Q: The target is a glutaredoxin family protein from Bacillaceae: MLLLYTIEGCSQCHKVKGRLNSLSLPFIERNILKHKSLAAELQAINGEVVIPALRADNKIFTGCQLNKILKDENVHELHLYVDGC

The starting nanobody, numbered sequentially along its chain: QVQLVEYGGGSVQAGGYLRLSCVASGSGFTLHWTGWYRQAPGKERELVASINSRGRTEYADSVKGRFTISRDNAKNTVYLQMNSLKPEDTAVYYCAAIVRGEQYYLYWGQGTQVTVSS

In silico complex, binder last:
Amino acid sequence: MLLLYTIEGCSQCHKVKGRLNSLSLPFIERNILKHKSLAAELQAINGEVVIPALRADNKIFTGCQLNKILKDENVHELHLYVDGC
Amino acid sequence: QVQLVEYGGGSVQAGGYLRLSCVASGSGFTLHWTGWYRQAPGKERELVASINSRGRTEYADSVKGRFTISRDNAKNTVYLQMNSLKPEDTAVYYCAAIVRGEQYYLYWGQGTQVTVSS
């Protein structure tokens, strides 16, 4: 199951949601401003709180890594670490 | 990096008022969203008031009509005016901010104690 960490008024979050929907990938949206434990969770796993963040199992994808995975349509490999942007 | 520092906490009698401020410092950032949370002993941290980049505010039901959040963008400062204070408002108050850089980043202040005695 995919978890998408979002905030209100985030245009990048909207784009990611649109892409996930176009790929027919089900996800649960988690607004970190409404659920304070989610920010702590991201901090623990990722070392910082960066939004949007997509979680697949124990891996977090943010920034260009997230864009690269979703742009390249290799969504079945979301559990793979993609370094170098 | 952005640093948030809270000011204005203290002790006051019920029915009194306090004004908290949160000053954001650093370079190369834009405040997207700011808010005040509070945490009383033995309780979970709760969102009290927030203001987004367009000036829209939201409040917890327990403080509506008594607290007002505002922002001074020139000073990168967010305020919480707390009127008609009750003992139930006693908590550590934390400033939080979402900062827009390449991505959106969340920062917290260290917190300031507010104590309201009967």

A: Every structure here, and every gain, loss or lack of change in binding, is a computed estimate rather than a measurement.

Q: In the binder's CDR3, Q103 rests against target V50 and G63. Might the Q103T mutant be expected to bind more poorly?

A: Yes, poorer binding is expected, and no reliable binding mode emerges. Threonine branches right beside the backbone, which may suit this loop position badly.

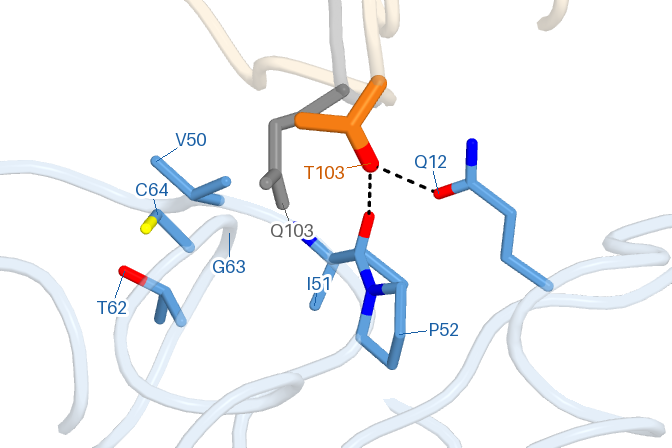
Q103T near target V50 and G63, with the old side chain gray, the new one orange and target residues blue. Here and below, any dashes link polar atoms that lie close in one sampled model; the description keeps to bonds found in a majority of the models.

Q: Binder W33 meets target L33, and binder E102 grazes target Q12. Binder Y104 lies against target I7, C10 and I51, pairing backbones with I51. Could W33L/E102N/Y104D give a tighter hold?

A: No, a looser hold is predicted, with the placement uncertain. Losing two aromatic rings probably costs hydrophobic contact, though the substitutions cannot be judged separately.

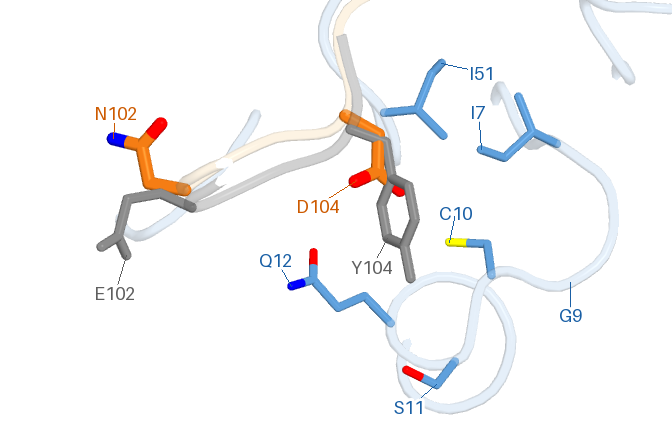
Y104D and E102N on the earlier pose, near target I7, C10 and Q12.

Q: Binder T57, in CDR2, has no lasting contact, while Q103 and Y105 both touch target V50. Is T57L/Q103N/Y105W favourable for binding?

A: Yes, it is predicted to be highly favourable, and this mutant becomes the current lead. N103 keeps target V50, W105 covers target E48 as well as V50, and L57 stays uninvolved. In the binder's framework, E44 and the R45 backbone now engage target S37, although E44 nears the like-charged target E41. The larger ring may help, but no substitution can claim sole credit.

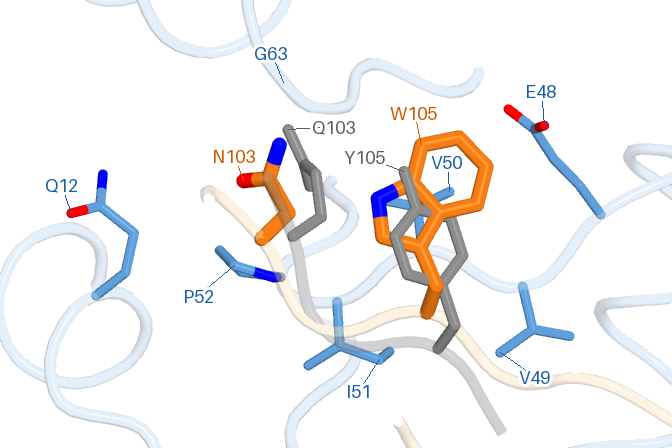
Q103N and Y105W near target E48, V50 and G63.

Q: Binder W105 now leans on target E48 and V50. True or false: W105K changes binding very little.

A: False; predicted binding improves, making this the current lead. Lysine still touches target V50 and adds a salt bridge to target E48. Its hydrocarbon stem and charged tip plausibly suit a spot where a greasy residue adjoins an acidic one.

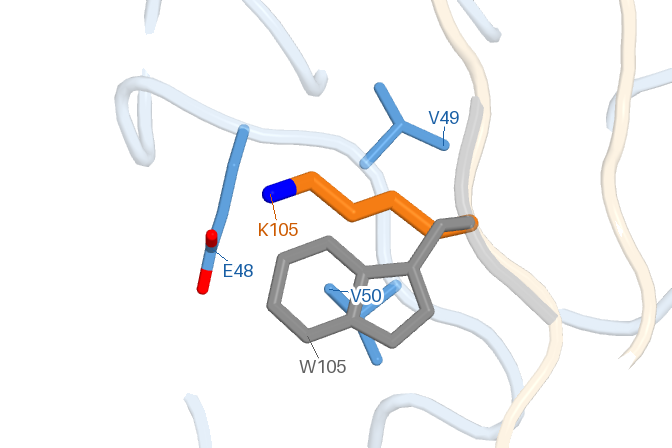
W105K beside target E48, V49 and V50.

Q: Binder N52, in CDR2, only brushes target E8. Would N52R make a stronger or weaker binder?

A: Much weaker, by prediction. Arginine forms a salt bridge with target E8, but binder E44 and R45 lose their hydrogen bonds to target S37. Accommodating the long side chain may shift the nanobody, sacrificing more than the charge pair brings.

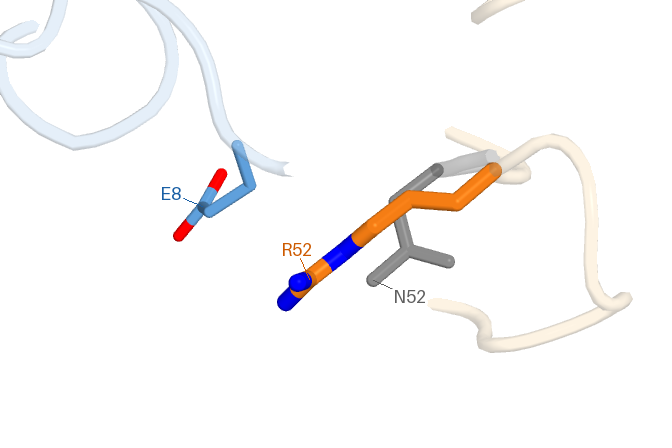
N52R beside target E8.

Q: Binder H32, in CDR1, hydrogen-bonds to the backbone of target E8 and sits against G9. How does H32Y bind compared with the current lead?

A: It is modelled to bind far more weakly. Tyrosine reaches target I7 and bonds to the backbones of E8 and G9, yet binder R45 loses its bond to target S37. Again, a bigger residue may gain locally while unsettling the framework's fit.

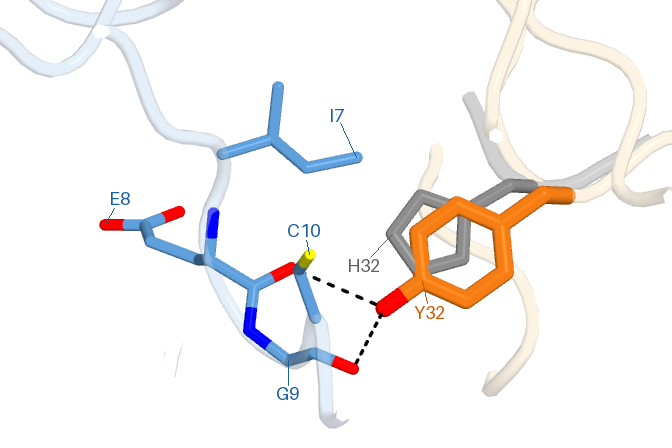
H32Y near target I7, E8 and G9.

Q: Binder K105 pairs with target E48 and touches V50. Might K105F be expected to bind more poorly?

A: Yes, far poorer binding is expected. Phenylalanine keeps target V50 but cannot form the salt bridge, and binder R45 lets go of target S37 and A40. Both losses probably matter.

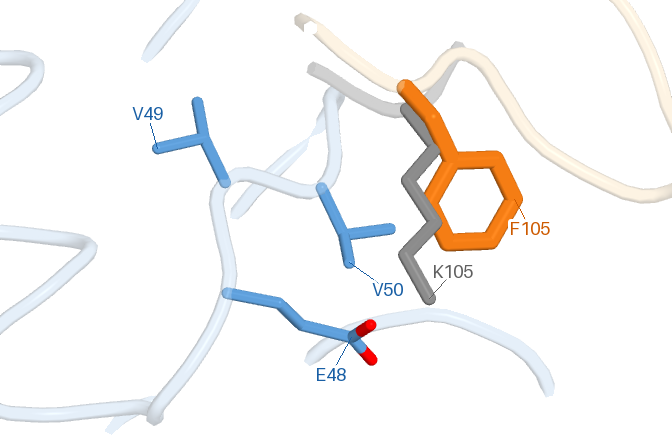
K105F beside target E48 and V50.

Q: Binder N103 touches target V50, K105 pairs with target E48, and L106 meets target V49 through both side chain and backbone. Could N103Q/K105Y/L106D tighten the hold?

A: No, the computed hold is much looser, with no dependable pose. Two substitutions restore starting residues, giving up the salt bridge, while aspartate would put a charge against hydrophobic target V49. Either could contribute.

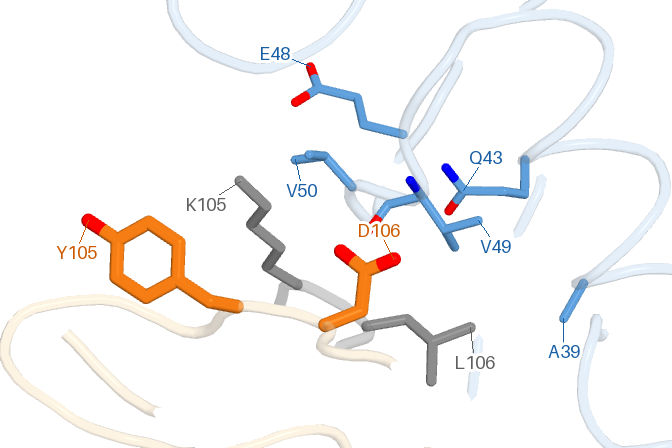
L106D and K105Y on the earlier pose, near target E48, V49 and V50.

Q: Binder N103 and K105 share target V50. Between them, Y104 contacts target I7 and C10 and bonds to the backbones of G9 and I51. Is N103S/Y104I/K105G favourable?

A: No, it is predicted to be very unfavourable, and the complex is poorly defined. All three side chains shrink, presumably stripping away contact, and glycine may slacken the loop.

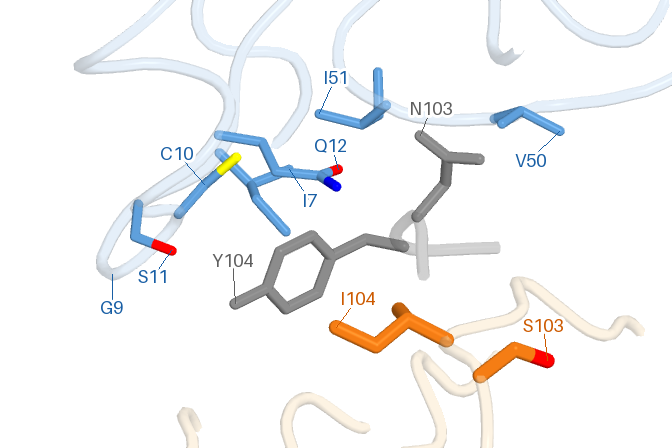
Y104I and N103S on the earlier pose, near target I7, C10 and V50.

Q: Binder L106 nestles against target V49, their backbones hydrogen-bonded. True or false: L106K alone changes binding very little.

A: False; predicted binding deteriorates sharply, leaving no trustworthy pose. Burying a charge beside valine is probably costly, so this position appears to need a nonpolar residue.

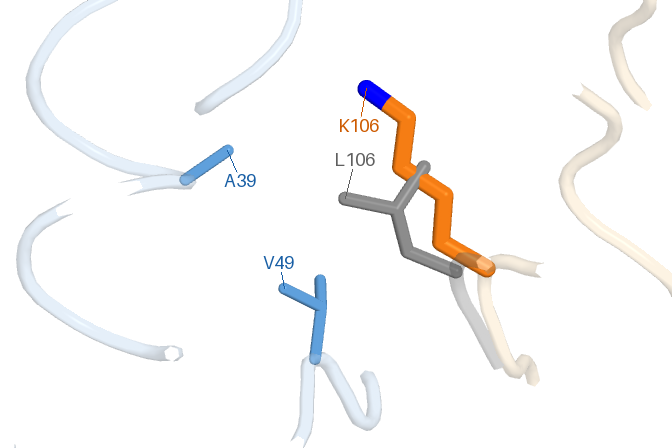
L106K near target A39 and V49.

Q: Binder I98, in CDR3, touches target I7 and L33, while K105 and L106 hold target E48, V50 and V49. Would I98S/K105S/L106I be stronger or weaker?

A: Much weaker in the prediction, which cannot place the binder with confidence. The serines would give up a hydrophobic contact and a salt bridge, and isoleucine's own effect is unclear.

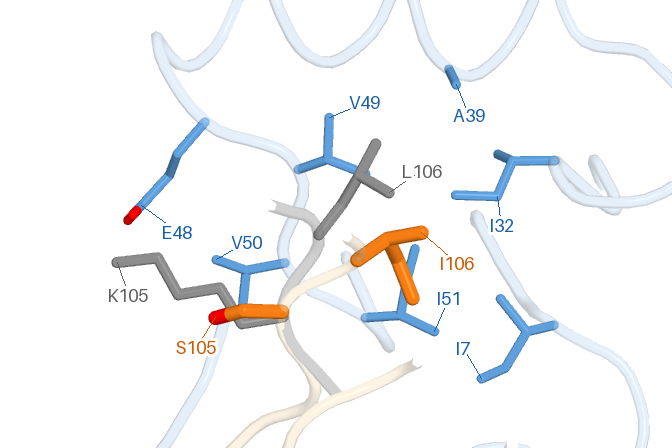
L106I and K105S near target E48, V49 and V50.

Q: Binder I98 and Y104 share target I7, and L106 meets target V49. How does I98V/Y104N/L106I compare with the current lead?

A: It is expected to bind far more weakly, in no well-defined orientation. Valine and asparagine are both smaller than their predecessors and may leave the surface around target I7 uncovered.

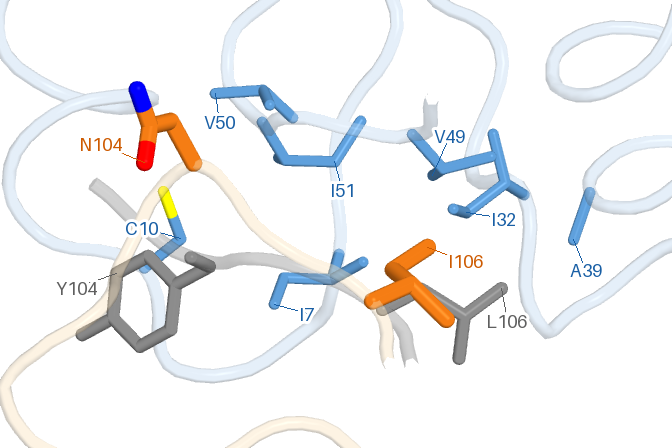
Y104N and L106I on the earlier pose, near target I7, C10 and V49.

Q: Binder H32 bonds to target E8, E58 has no steady partner, and L106 touches target V49. Might H32P/E58P/L106I be expected to bind more poorly?

A: Yes, far poorer binding is expected, and no convincing pose appears. The prolines could distort the backbone, and one removes histidine's hydrogen bond. L106I has appeared only alongside other substitutions, so its part remains unknown.

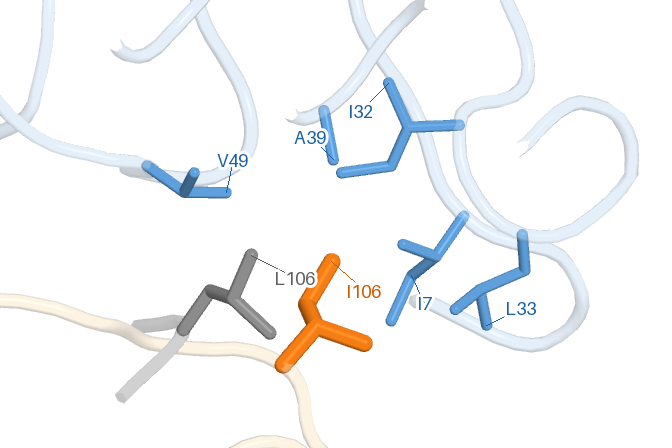
L106I near target A39 and V49.

Q: Binder S53 skims target E8, E58 makes no regular contact, and Y104 covers target I7 and C10. Could S53F/E58S/Y104E give a tighter hold?

A: No, a much looser hold is predicted, without a settled arrangement. Glutamate is probably a poor match for the nonpolar patch under the tyrosine, though phenylalanine's bulk could also interfere.

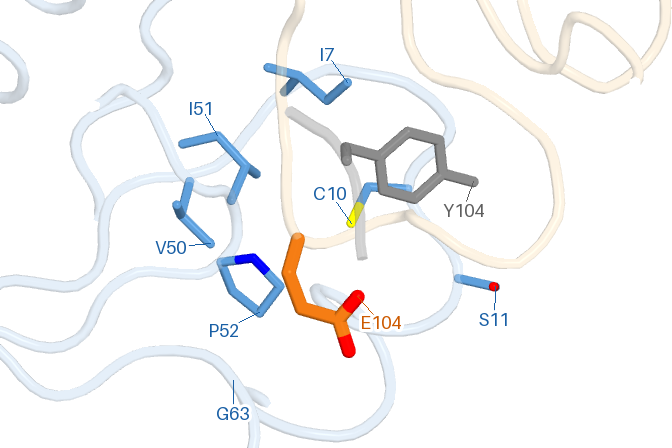
Y104E near target I7, C10 and I51.

Q: Binder L31, in CDR1, has no stable contact, K105 pairs with target E48, and L106 lies on target V49. Is L31I/K105P/L106M favourable?

A: Yes, it is computed to be favourable and becomes the current lead. M106 keeps its packing and backbone bond with target V49 and also reaches target A39. P105 only grazes target V49 and V50, so the salt bridge is dispensable here, and I31 still has no steady partner. Methionine's reach or proline's stiffening of the loop may explain the gain, but neither is isolated.

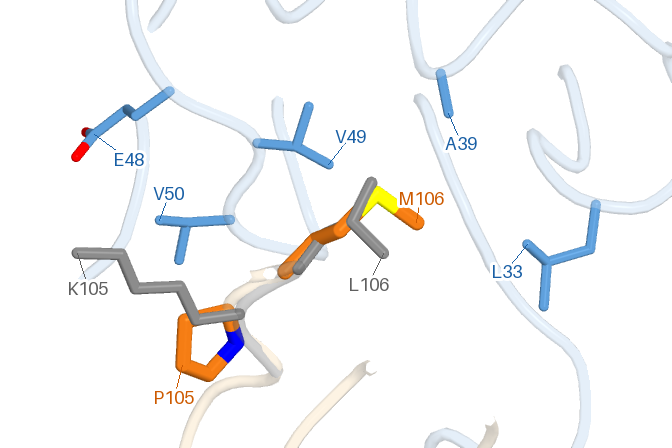
L106M and K105P near target A39, V49 and V50.

Q: Binder R56 lightly touches target E8, and P105 brushes target V49 and V50. Binder Y104 contacts target I7, C10 and I51, with bonds to the G9 and I51 backbones. True or false: R56Q/Y104F/P105D changes binding very little.

A: False; modelled binding deteriorates greatly, and the nanobody docks differently. F104 moves to target A39, A40 and Q43, D105 forms a salt bridge with target K36, and Q56 grazes target V50. Losing tyrosine's hydroxyl, or bringing aspartate near target E48, may disfavour the original pose.

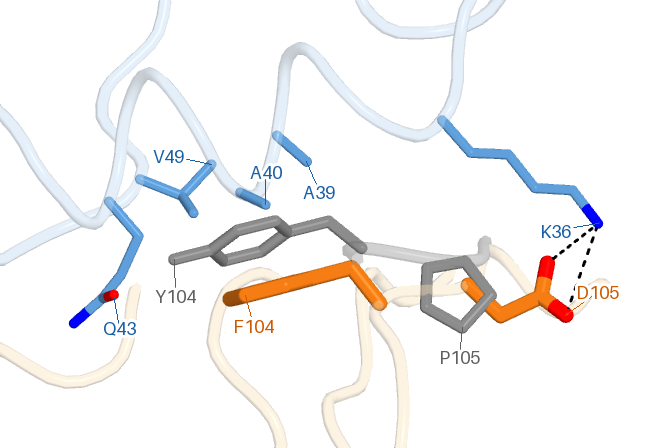
Y104F and P105D near target K36, A39, A40 and Q43, with the old binder laid onto the new pose.

Q: Binder H32 bonds to target E8, I98 touches target I7 and L33, and E102 just reaches target Q12. Would H32K/I98F/E102S be stronger or weaker?

A: Much weaker, according to a prediction that yields no reliable pose. Phenylalanine may crowd isoleucine's niche, and lysine may not reproduce histidine's fit.

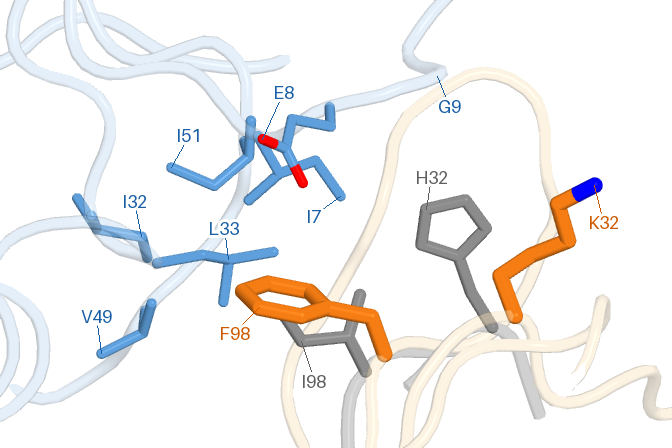
I98F and H32K near target I7, E8 and L33.

Q: Which design is best overall?

A: The one carrying L31I/T57L/Q103N/Y105P/L106M relative to the start. It is predicted to bind far better, with a confidently modelled interface: QVQLVEYGGGSVQAGGYLRLSCVASGSGFTIHWTGWYRQAPGKERELVASINSRGRLEYADSVKGRFTISRDNAKNTVYLQMNSLKPEDTAVYYCAAIVRGENYPMYWGQGTQVTVSS

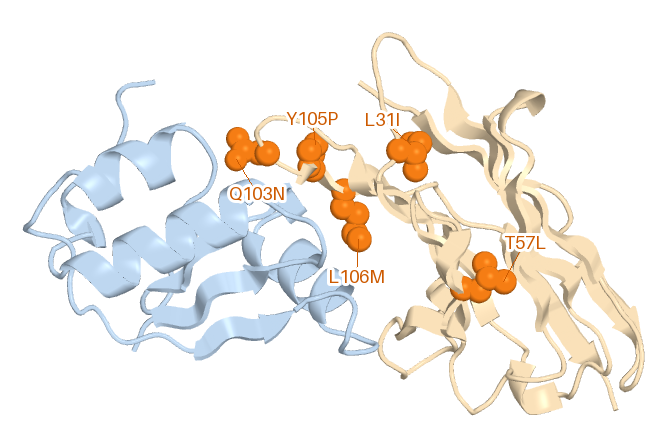
The final complex, with the target pale blue, the binder pale orange and side chains that differ from the start as orange spheres.

Q: What does this target want from a binder?

A: The predictions favour a CDR3 that pairs backbones with target V49 and I51 and covers the nearby hydrophobic surface. That means tyrosine at binder 104 against target I7 and C10, a nonpolar methionine or leucine at 106, and I98 with W33 over target L33. Asparagine serves at binder 103, while 105 accepts lysine facing target E48, or proline in the company of I31 and M106.

They also favour keeping binder H32 against the backbone of target E8 and preserving the framework contacts. Binder E44 and R45 bond to target S37, binder E46 and L47 engage target K36, and binder W108 meets target A39, A40 and Q43.

They disfavour threonine at binder 103, phenylalanine at 105, charge at 106 and, less certainly, any replacement of Y104. Larger residues at binder 32 or 52 are also best avoided, as those tried gain local bonds but lose framework contacts and predicted affinity.